# A nanobody at an acidic site on a secreted protein

An aspartate stood out on the target, a secreted protein, because the starting nanobody placed both a positive and a negative side chain beside it.

Target sequence: MTGSGPPLLFLDVDGPLIPFGAPPPAGYPTYPGPGSGPSGNPLVARVDPALGRRLLGLPCELVWATTWLADANDCLSPRLGLPQLPYVDWPVVDGTKGDGQLHWKTRTLVARAAGRAFAWVDDEISPADRRWVDAHSPGPALLHRVDPRVGLTEADFTALDAWLRTV

Starting nanobody: EVQLQESGGGLVQAGGSLRLSCAASGRTLIIYTIGWFRQAPGKEREFVAEINWSNGRTYYADSVKGRFTISRDNAKNTVYLQMNSLKPEDTAVYYCAARREARYNYDYWGQGTQVTVSS

Backbone model:
């Protein structure tokens, strides 16, 4: 296969790295570290820095796939010990052509992968997204949904690592 | 960048309801969180509610929780603030504002719309 680099992993922030929804009784844990100061988003404190080592251990190229855009590199990468990552720069969303079942990222991510194998880690992935990607992605894809209430777990990393090693 | 225009303000009696609209325009609206703020005469501007455009996540100030509902209509690029059970202390100029996810502060503001609640 010409152009086959390592697989891509498209990583969302809200959900996988910043858990939300139904917090545990004592509230979501917070972690010290570099982050947003008084003018930045206070939820950055919920990001467990130990996730960075786990992400770097995956056999893939990490790409920010988030509404944070380049700000993920300013606010999150230092806390996680990640280098500056490439990020998806989303096109203008055309509401007249969207359907309500397909996630607004889905078409863009398949196009951005351009036939490379990819995993997509997000809290909002539906059966419609899976069907569409199966029909339209030239390369293998894993759509890996994370429970936003807890974020990325050891089971998620095990599943991602196993899949990424098969492609 | 994003441009914002409020509408729907007016005079209403205590206990009544009013719906404010915030029409948003610009490229890539999906990356913004849209919020409502209000400022009563002689007081500092205060947060009312916000909604993340991409995922619909909302947050409310305690003073309005249970009475106000923020929502969005992606087809119309519009955010709504439904205000029920209005009290005279809700009287204020209401502003629509936008921020990026990485920011706590709102950088883009509408011109405001007056809400007056009479007793």
């Amino acid at each position: 296969m010409t152009g086959s680099g390592p697989p891509l992993l498209f990583l969302d922030v809200d959900g996988p790295l910043i858990p939300f929804g139904a917090p545990p009784p004592a509230g979501y844990p917070t972690y010290p570290g570099p982050g947003s100061g008084p003018s930045g988003n206070p939820l950055v404190a919920r990001v467990d820095p130990a996730l960075g080592r786990r992400l770097l251990g995956l056999p893939c190229e990490l790409v920010w796939a988030t509404t944070w855009l380049a700000d993920a590199n300013d606010c999150l990468s230092p806390r996680l010990g990640l280098p500056q990552l490439p990020y998806v720069d989303w096109p203008v969303v055309d509401g007249t052509k969207g359907d309500g079942q397909l996630h607004w990222k889905t078409r863009t991510l398949v196009a951005r992968a351009a036939g490379r194998a990819f995993a997509w880690v997000d809290d909002e992935i539906s059966p419609a997204d899976r069907r569409w990607v199966d029909a339209h992605s030239p390369g293998p894809a894993l759509l890996h949904r994370v429970d936003p209430r807890v974020g990325l777990t050891e089971a998620d990393f095990t599943a991602l690592d196993a899949w990424l090693r098969t492609v | 960048e994003v441009q914002l225009q409020e509408s729907g303000g007016g005079l209403v009696q205590a206990g009544g309801s009013l719906r404010l609209s915030c029409a948003a325009s610009g490229r890539t609206l999906i990356i913004y969180t849209i919020g409502w703020f209000r400022q009563a005469p002689g007081k500092e501007r205060e947060f009312v509610a916000e909604i993340n455009w991409s995922n619909g996540r909302t947050y409310y100030a305690d003073s309005v929780k249970g009475r106000f509902t923020i929502s969005r209509d992606n087809a119309k690029n519009t955010v709504y603030l439904q205000m029920n059970s209005l009290k005279p202390e809700d009287t204020a100029v209401y502003y629509c504002a936008a921020r990026r996810e990485a920011r706590y502060n709102y950088d883009y503001w509408g011109q405001g719309t007056q809400v007056t609640v009479s007793s």

Every structure here was computed, and every effect came from a model's rating of the interface, with nothing measured. Numbering ran sequentially along each chain, without an antibody scheme.

That aspartate was Asp14, which formed a salt bridge with binder Arg57 and lay near binder Glu101. The binder's CDR3 loop followed target residues Ser39 to Pro42 and reached Trp68 and Asp71, while two CDR1 isoleucines rested against target Trp104, Thr67 and Leu69. Each candidate was built on the running best and compared with it.

## CDR3 along the target's loops

The first candidate, p.Arg103Ser, left the modelled interaction about as strong as before and was not kept. Arginine and serine alike only grazed target Ser39, Gly40 and Asn41, so the long side chain probably contributed little. Binder Tyr104 picked up packing against target Asn41, to no evident benefit.

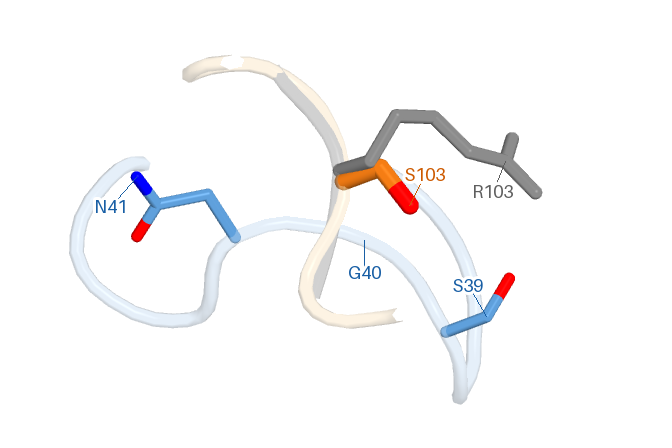
The binder edit p.Arg103Ser, with the old side chain in gray, the new one in orange, and target Ser39, Gly40 and Asn41 in blue. The close-ups each come from a single predicted structure, whose polar contacts are dashed; the text goes by what most predictions agree on, which may be fewer bonds.

With p.Ser54Ala + p.Tyr59Asp + p.Tyr104Glu, predicted binding was essentially unchanged, and the start remained the running best. Binder position 54 stayed marginal and 59 had no lasting contact. Glu104 lost some packing but kept the backbone hydrogen bond to target Ser39, which needs no particular side chain, and binder Arg103 added a bond to that serine.

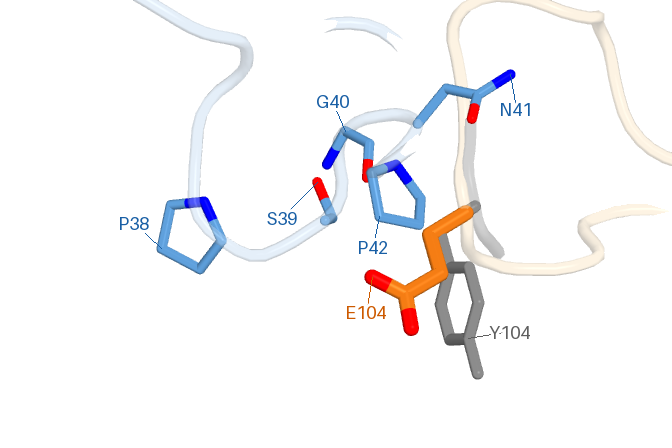
The edit p.Tyr104Glu beside target Pro38 to Pro42.

Next, p.Asn55Val + p.Arg103Gly + p.Tyr104Arg gave a far poorer predicted binder and was dropped. The model could not place the nanobody reliably, leaving no new contacts to read. Glycine may have loosened CDR3, but no single edit could be blamed.

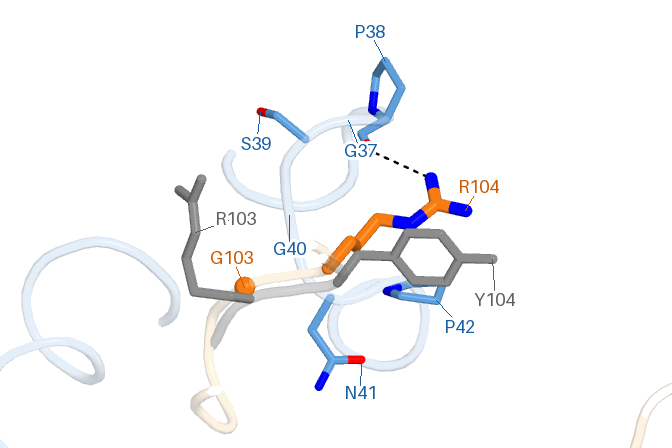
The edits p.Arg103Gly + p.Tyr104Arg with target Gly37 to Pro42.

With p.Glu101Gln, the modelled interaction got stronger, and this became the running best. Glutamine preserved the backbone bond to target Asn41 and the contact with Trp68, and added packing against Thr67. It resembles glutamate in shape but is neutral, so the likely gain was relief from repulsion by target Asp14.

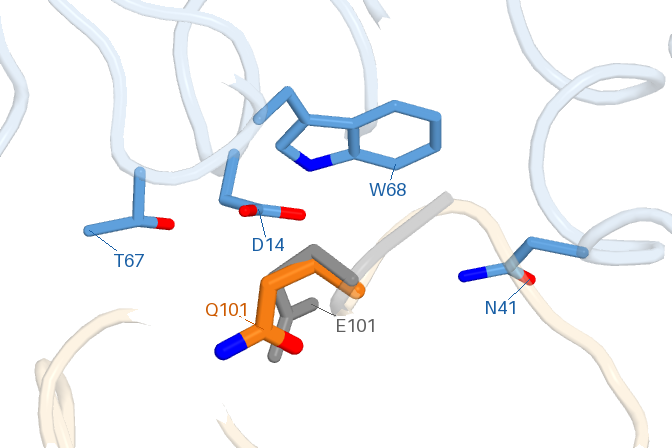
The edit p.Glu101Gln among target Asp14, Asn41, Thr67 and Trp68.

At the same position, p.Gln101Tyr made the modelled interaction much weaker, so glutamine stayed. No trustworthy bound arrangement emerged. Tyrosine is also neutral, but its ring was perhaps too bulky for the space by target Thr67 and Trp68.

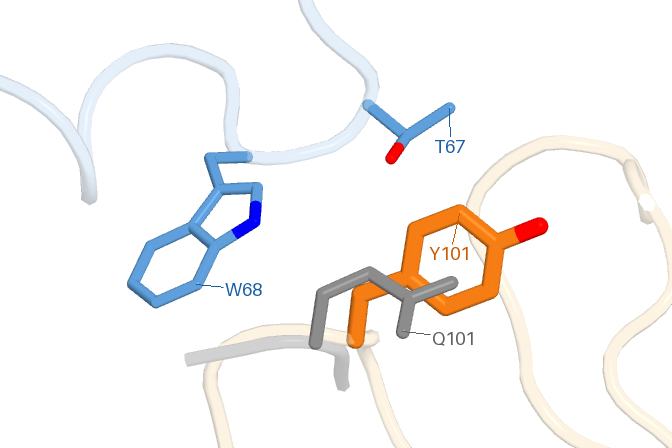
The edit p.Gln101Tyr with target Thr67 and Trp68.

## CDR2 near target Asp14 and Phe20

The candidate p.Asn52Arg + p.Asn55Gly + p.Tyr104Leu was a poorer predicted binder and was set aside. Binder Arg52 turned a glancing contact with target Asp14 into a salt bridge, Leu104 kept tyrosine's contacts, and binder Ser54 gained a hydrogen bond to target Trp104. Gly55 lost only faint contacts, so the interface did not readily explain the decline.

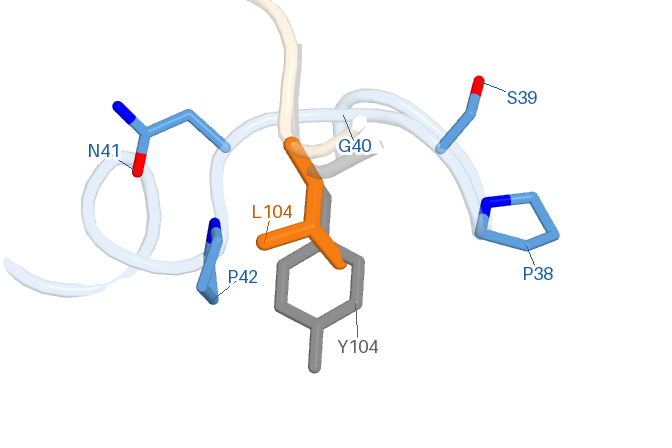
The edit p.Tyr104Leu beside target Pro38 to Pro42.

On its own, p.Asn52Ser weakened the modelled interaction and was discarded. The shorter side chain lost its light touch on target Asp14. Binder Gln101 gained a hydrogen bond to that aspartate but stopped packing against target Thr67, possibly an unfavorable trade in this setting.

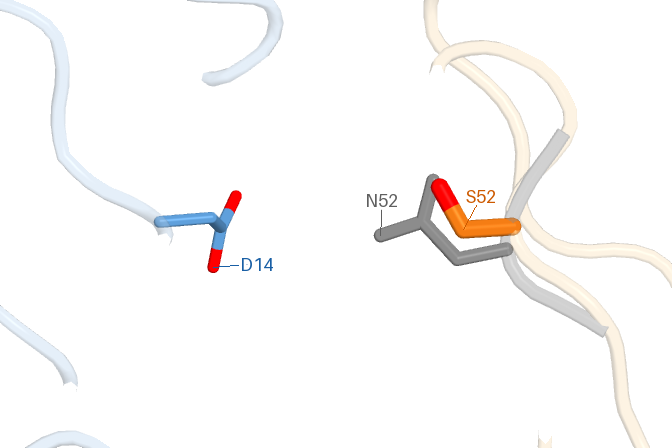
The edit p.Asn52Ser near target Asp14.

A poorer predicted binder also came from p.Asn55Val, so asparagine stayed. It had brushed target Asp14, Phe20 and Glu124, whereas valine settled against Phe20 alone. A polar amide may have suited the two neighboring acids better than a branched hydrocarbon did.

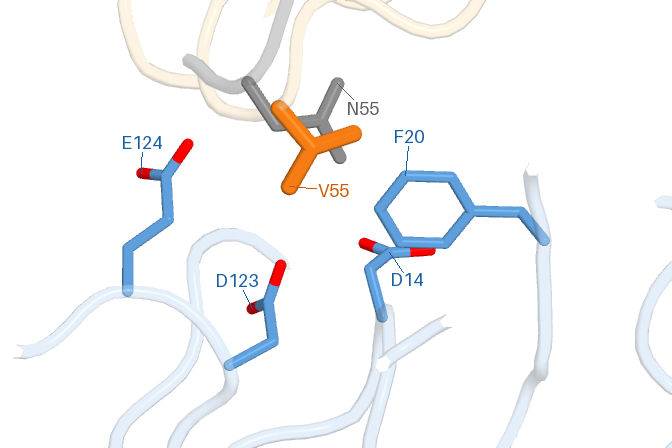
The edit p.Asn55Val with target Asp14, Phe20, Asp123 and Glu124.

## The backbone at target Pro91 and the acidic patch

With p.Thr28Asn in CDR1, the modelled interaction got stronger, and the edit was carried forward. Threonine had only skimmed target Pro91, Val92 and Val93, while asparagine formed a hydrogen bond to the backbone of Pro91. Its amide extends farther than threonine's hydroxyl, which probably brought the carbonyl within reach.

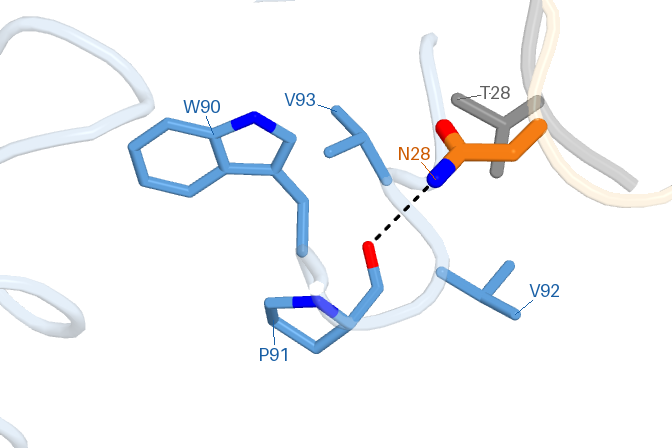
The edit p.Thr28Asn beside target Trp90 to Val93.

The candidate p.Ser54Arg was a much poorer predicted binder and was rejected. Where serine had made only light contacts, arginine formed salt bridges with target Asp12 and Glu124, but also approached the positive target Lys105. Binder Ile31 and Arg103 gained contacts, while Gln101 lost its packing against target Thr67 and Trp68. Repulsion and a disturbed CDR3 may have outweighed the new bridges.

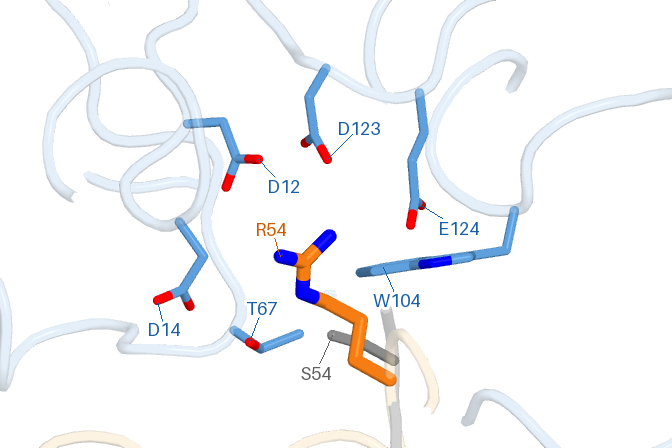
The edit p.Ser54Arg among target Asp12, Asp14, Trp104 and Glu124.

The reversal p.Gln101Glu made the modelled interaction weaker, and glutamine was retained. A negative charge again sat near target Asp14, and the packing against Thr67 disappeared. This supported the earlier inference about repulsion, now in a design carrying Asn28.

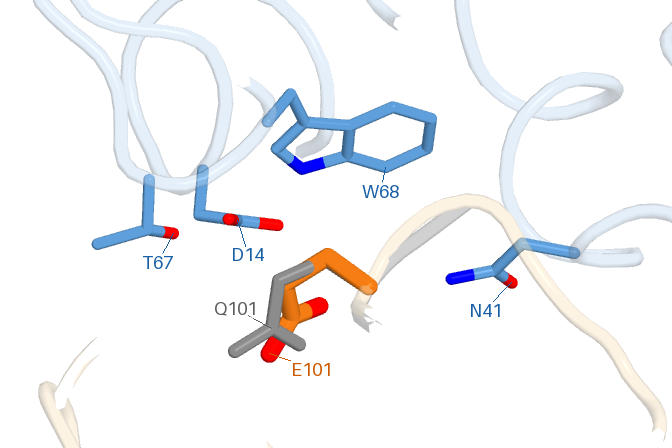
The edit p.Gln101Glu among target Asp14, Asn41, Thr67 and Trp68.

## The rim of the interface

Together, p.Thr33Ile + p.Asn52Tyr + p.Asn105Asp produced a better predicted binder, which became the running best. None of the new side chains held a lasting target contact, and the old ones had made faint contacts at most. Elsewhere, binder Asn55 came to rest against target Glu124, and binder Gln101 gained a hydrogen bond to target Asp14. The benefit seemed indirect, perhaps through loop shape, and could not be assigned to one edit.

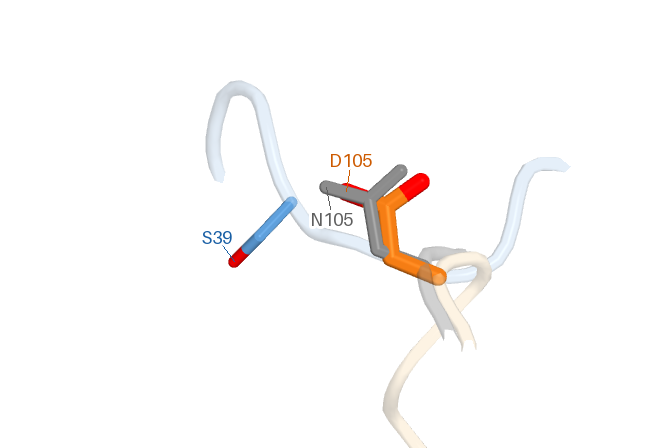
The edit p.Asn105Asp near target Ser39.

Predicted binding held level with p.Ser54Glu + p.Arg103Ser + p.Tyr104Lys, which was not adopted. New hydrogen bonds reached target Pro38, Ser39, Thr67 and Trp68. However, binder Glu54 lay near the like charges of target Asp12 and Asp14, and binder Asn55 lost its packing against target Glu124. Gains and costs plausibly cancelled.

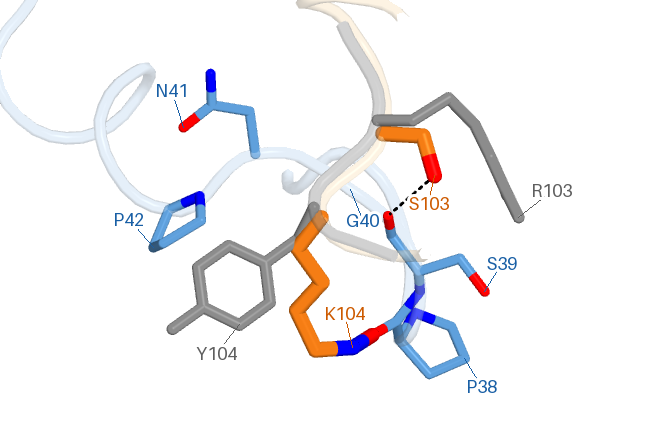
The edits p.Arg103Ser + p.Tyr104Lys beside target Pro38 to Pro42.

## Around target Trp104

With p.Arg27Tyr + p.Ile30Tyr + p.Ser54Arg, the modelled interaction got far weaker, and the running best stood. Binder Ile30 and Ser54 had both leaned on target Trp104, but this candidate could not be positioned with any certainty. Arg54 was a suspect, having done harm alone, though the tyrosines could also have contributed.

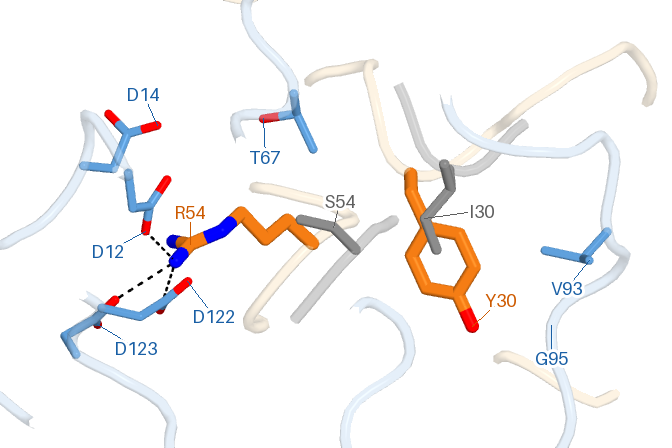
The edits p.Ile30Tyr + p.Ser54Arg with target residues including Asp12, Asp14, Thr67 and Val93.

The single edit p.Ile30Lys yielded a poorer predicted binder and was not kept. Lysine still lay against target Trp104 but lost Val93, and binder Asn28 lost its bond to target Pro91. Isoleucine's compact hydrophobic shape probably helped seat this part of CDR1.

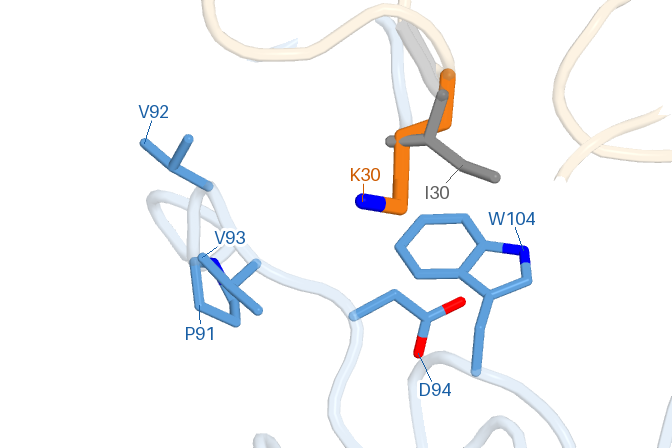
The edit p.Ile30Lys with target Pro91 to Asp94 and Trp104.

The candidate p.Ser54Asp made no appreciable difference to the modelled interaction, so serine stayed. Aspartate kept the contact with target Trp104 and added one with Thr67, to which binder Gln101 also formed a hydrogen bond. The added contacts did not explain the flat result.

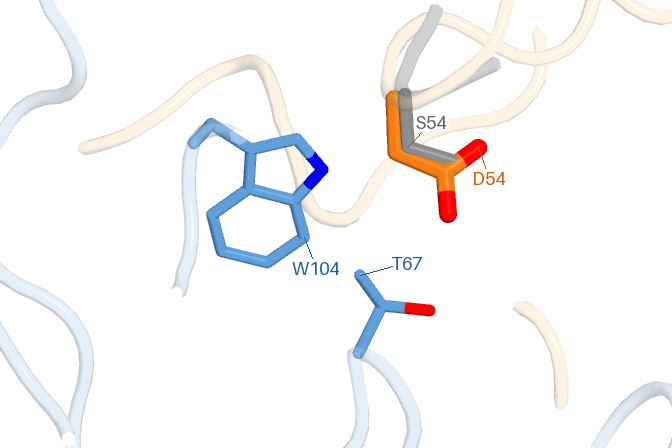
The edit p.Ser54Asp beside target Thr67 and Trp104.

## The whole interface

The best design overall carried p.Thr28Asn + p.Thr33Ile + p.Asn52Tyr + p.Glu101Gln + p.Asn105Asp. It was a far better predicted binder than the start, and its interface was modelled with confidence.

Final nanobody: EVQLQESGGGLVQAGGSLRLSCAASGRNLIIYIIGWFRQAPGKEREFVAEIYWSNGRTYYADSVKGRFTISRDNAKNTVYLQMNSLKPEDTAVYYCAARRQARYDYDYWGQGTQVTVSS

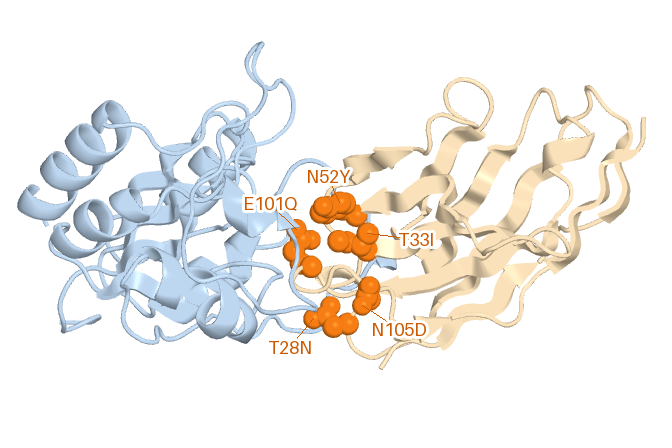
The final complex, with the target in pale blue, the binder in pale orange, and side chains that differed from the start as orange spheres.

In CDR3, the predictions favored a neutral, moderately sized amide at binder position 101, beside target Asp14 and Trp68. Binder Arg100 paired with target Asp71, while the backbones of Ala102 and Tyr104 bonded to target Asn41 and Ser39. In CDR1, they favored asparagine at 28 to reach the backbone of target Trp90 and Pro91, and hydrophobic isoleucine at 30 against target Val93 and Trp104. In CDR2, polar Asn55 suited target Glu124. Binder Ile31 and Arg57 rested on target Leu69 and Phe20, though, like Arg100 and Ala102, they were never varied.

Binder positions 54, 103 and 104 tolerated several replacements without a predicted gain. The predictions disfavored glutamate or tyrosine at 101, lysine at 30, serine at 52, valine at 55 and arginine at 54. On this acidic surface, they rewarded well-placed neutral amides more than added positive charge, even when that charge formed salt bridges.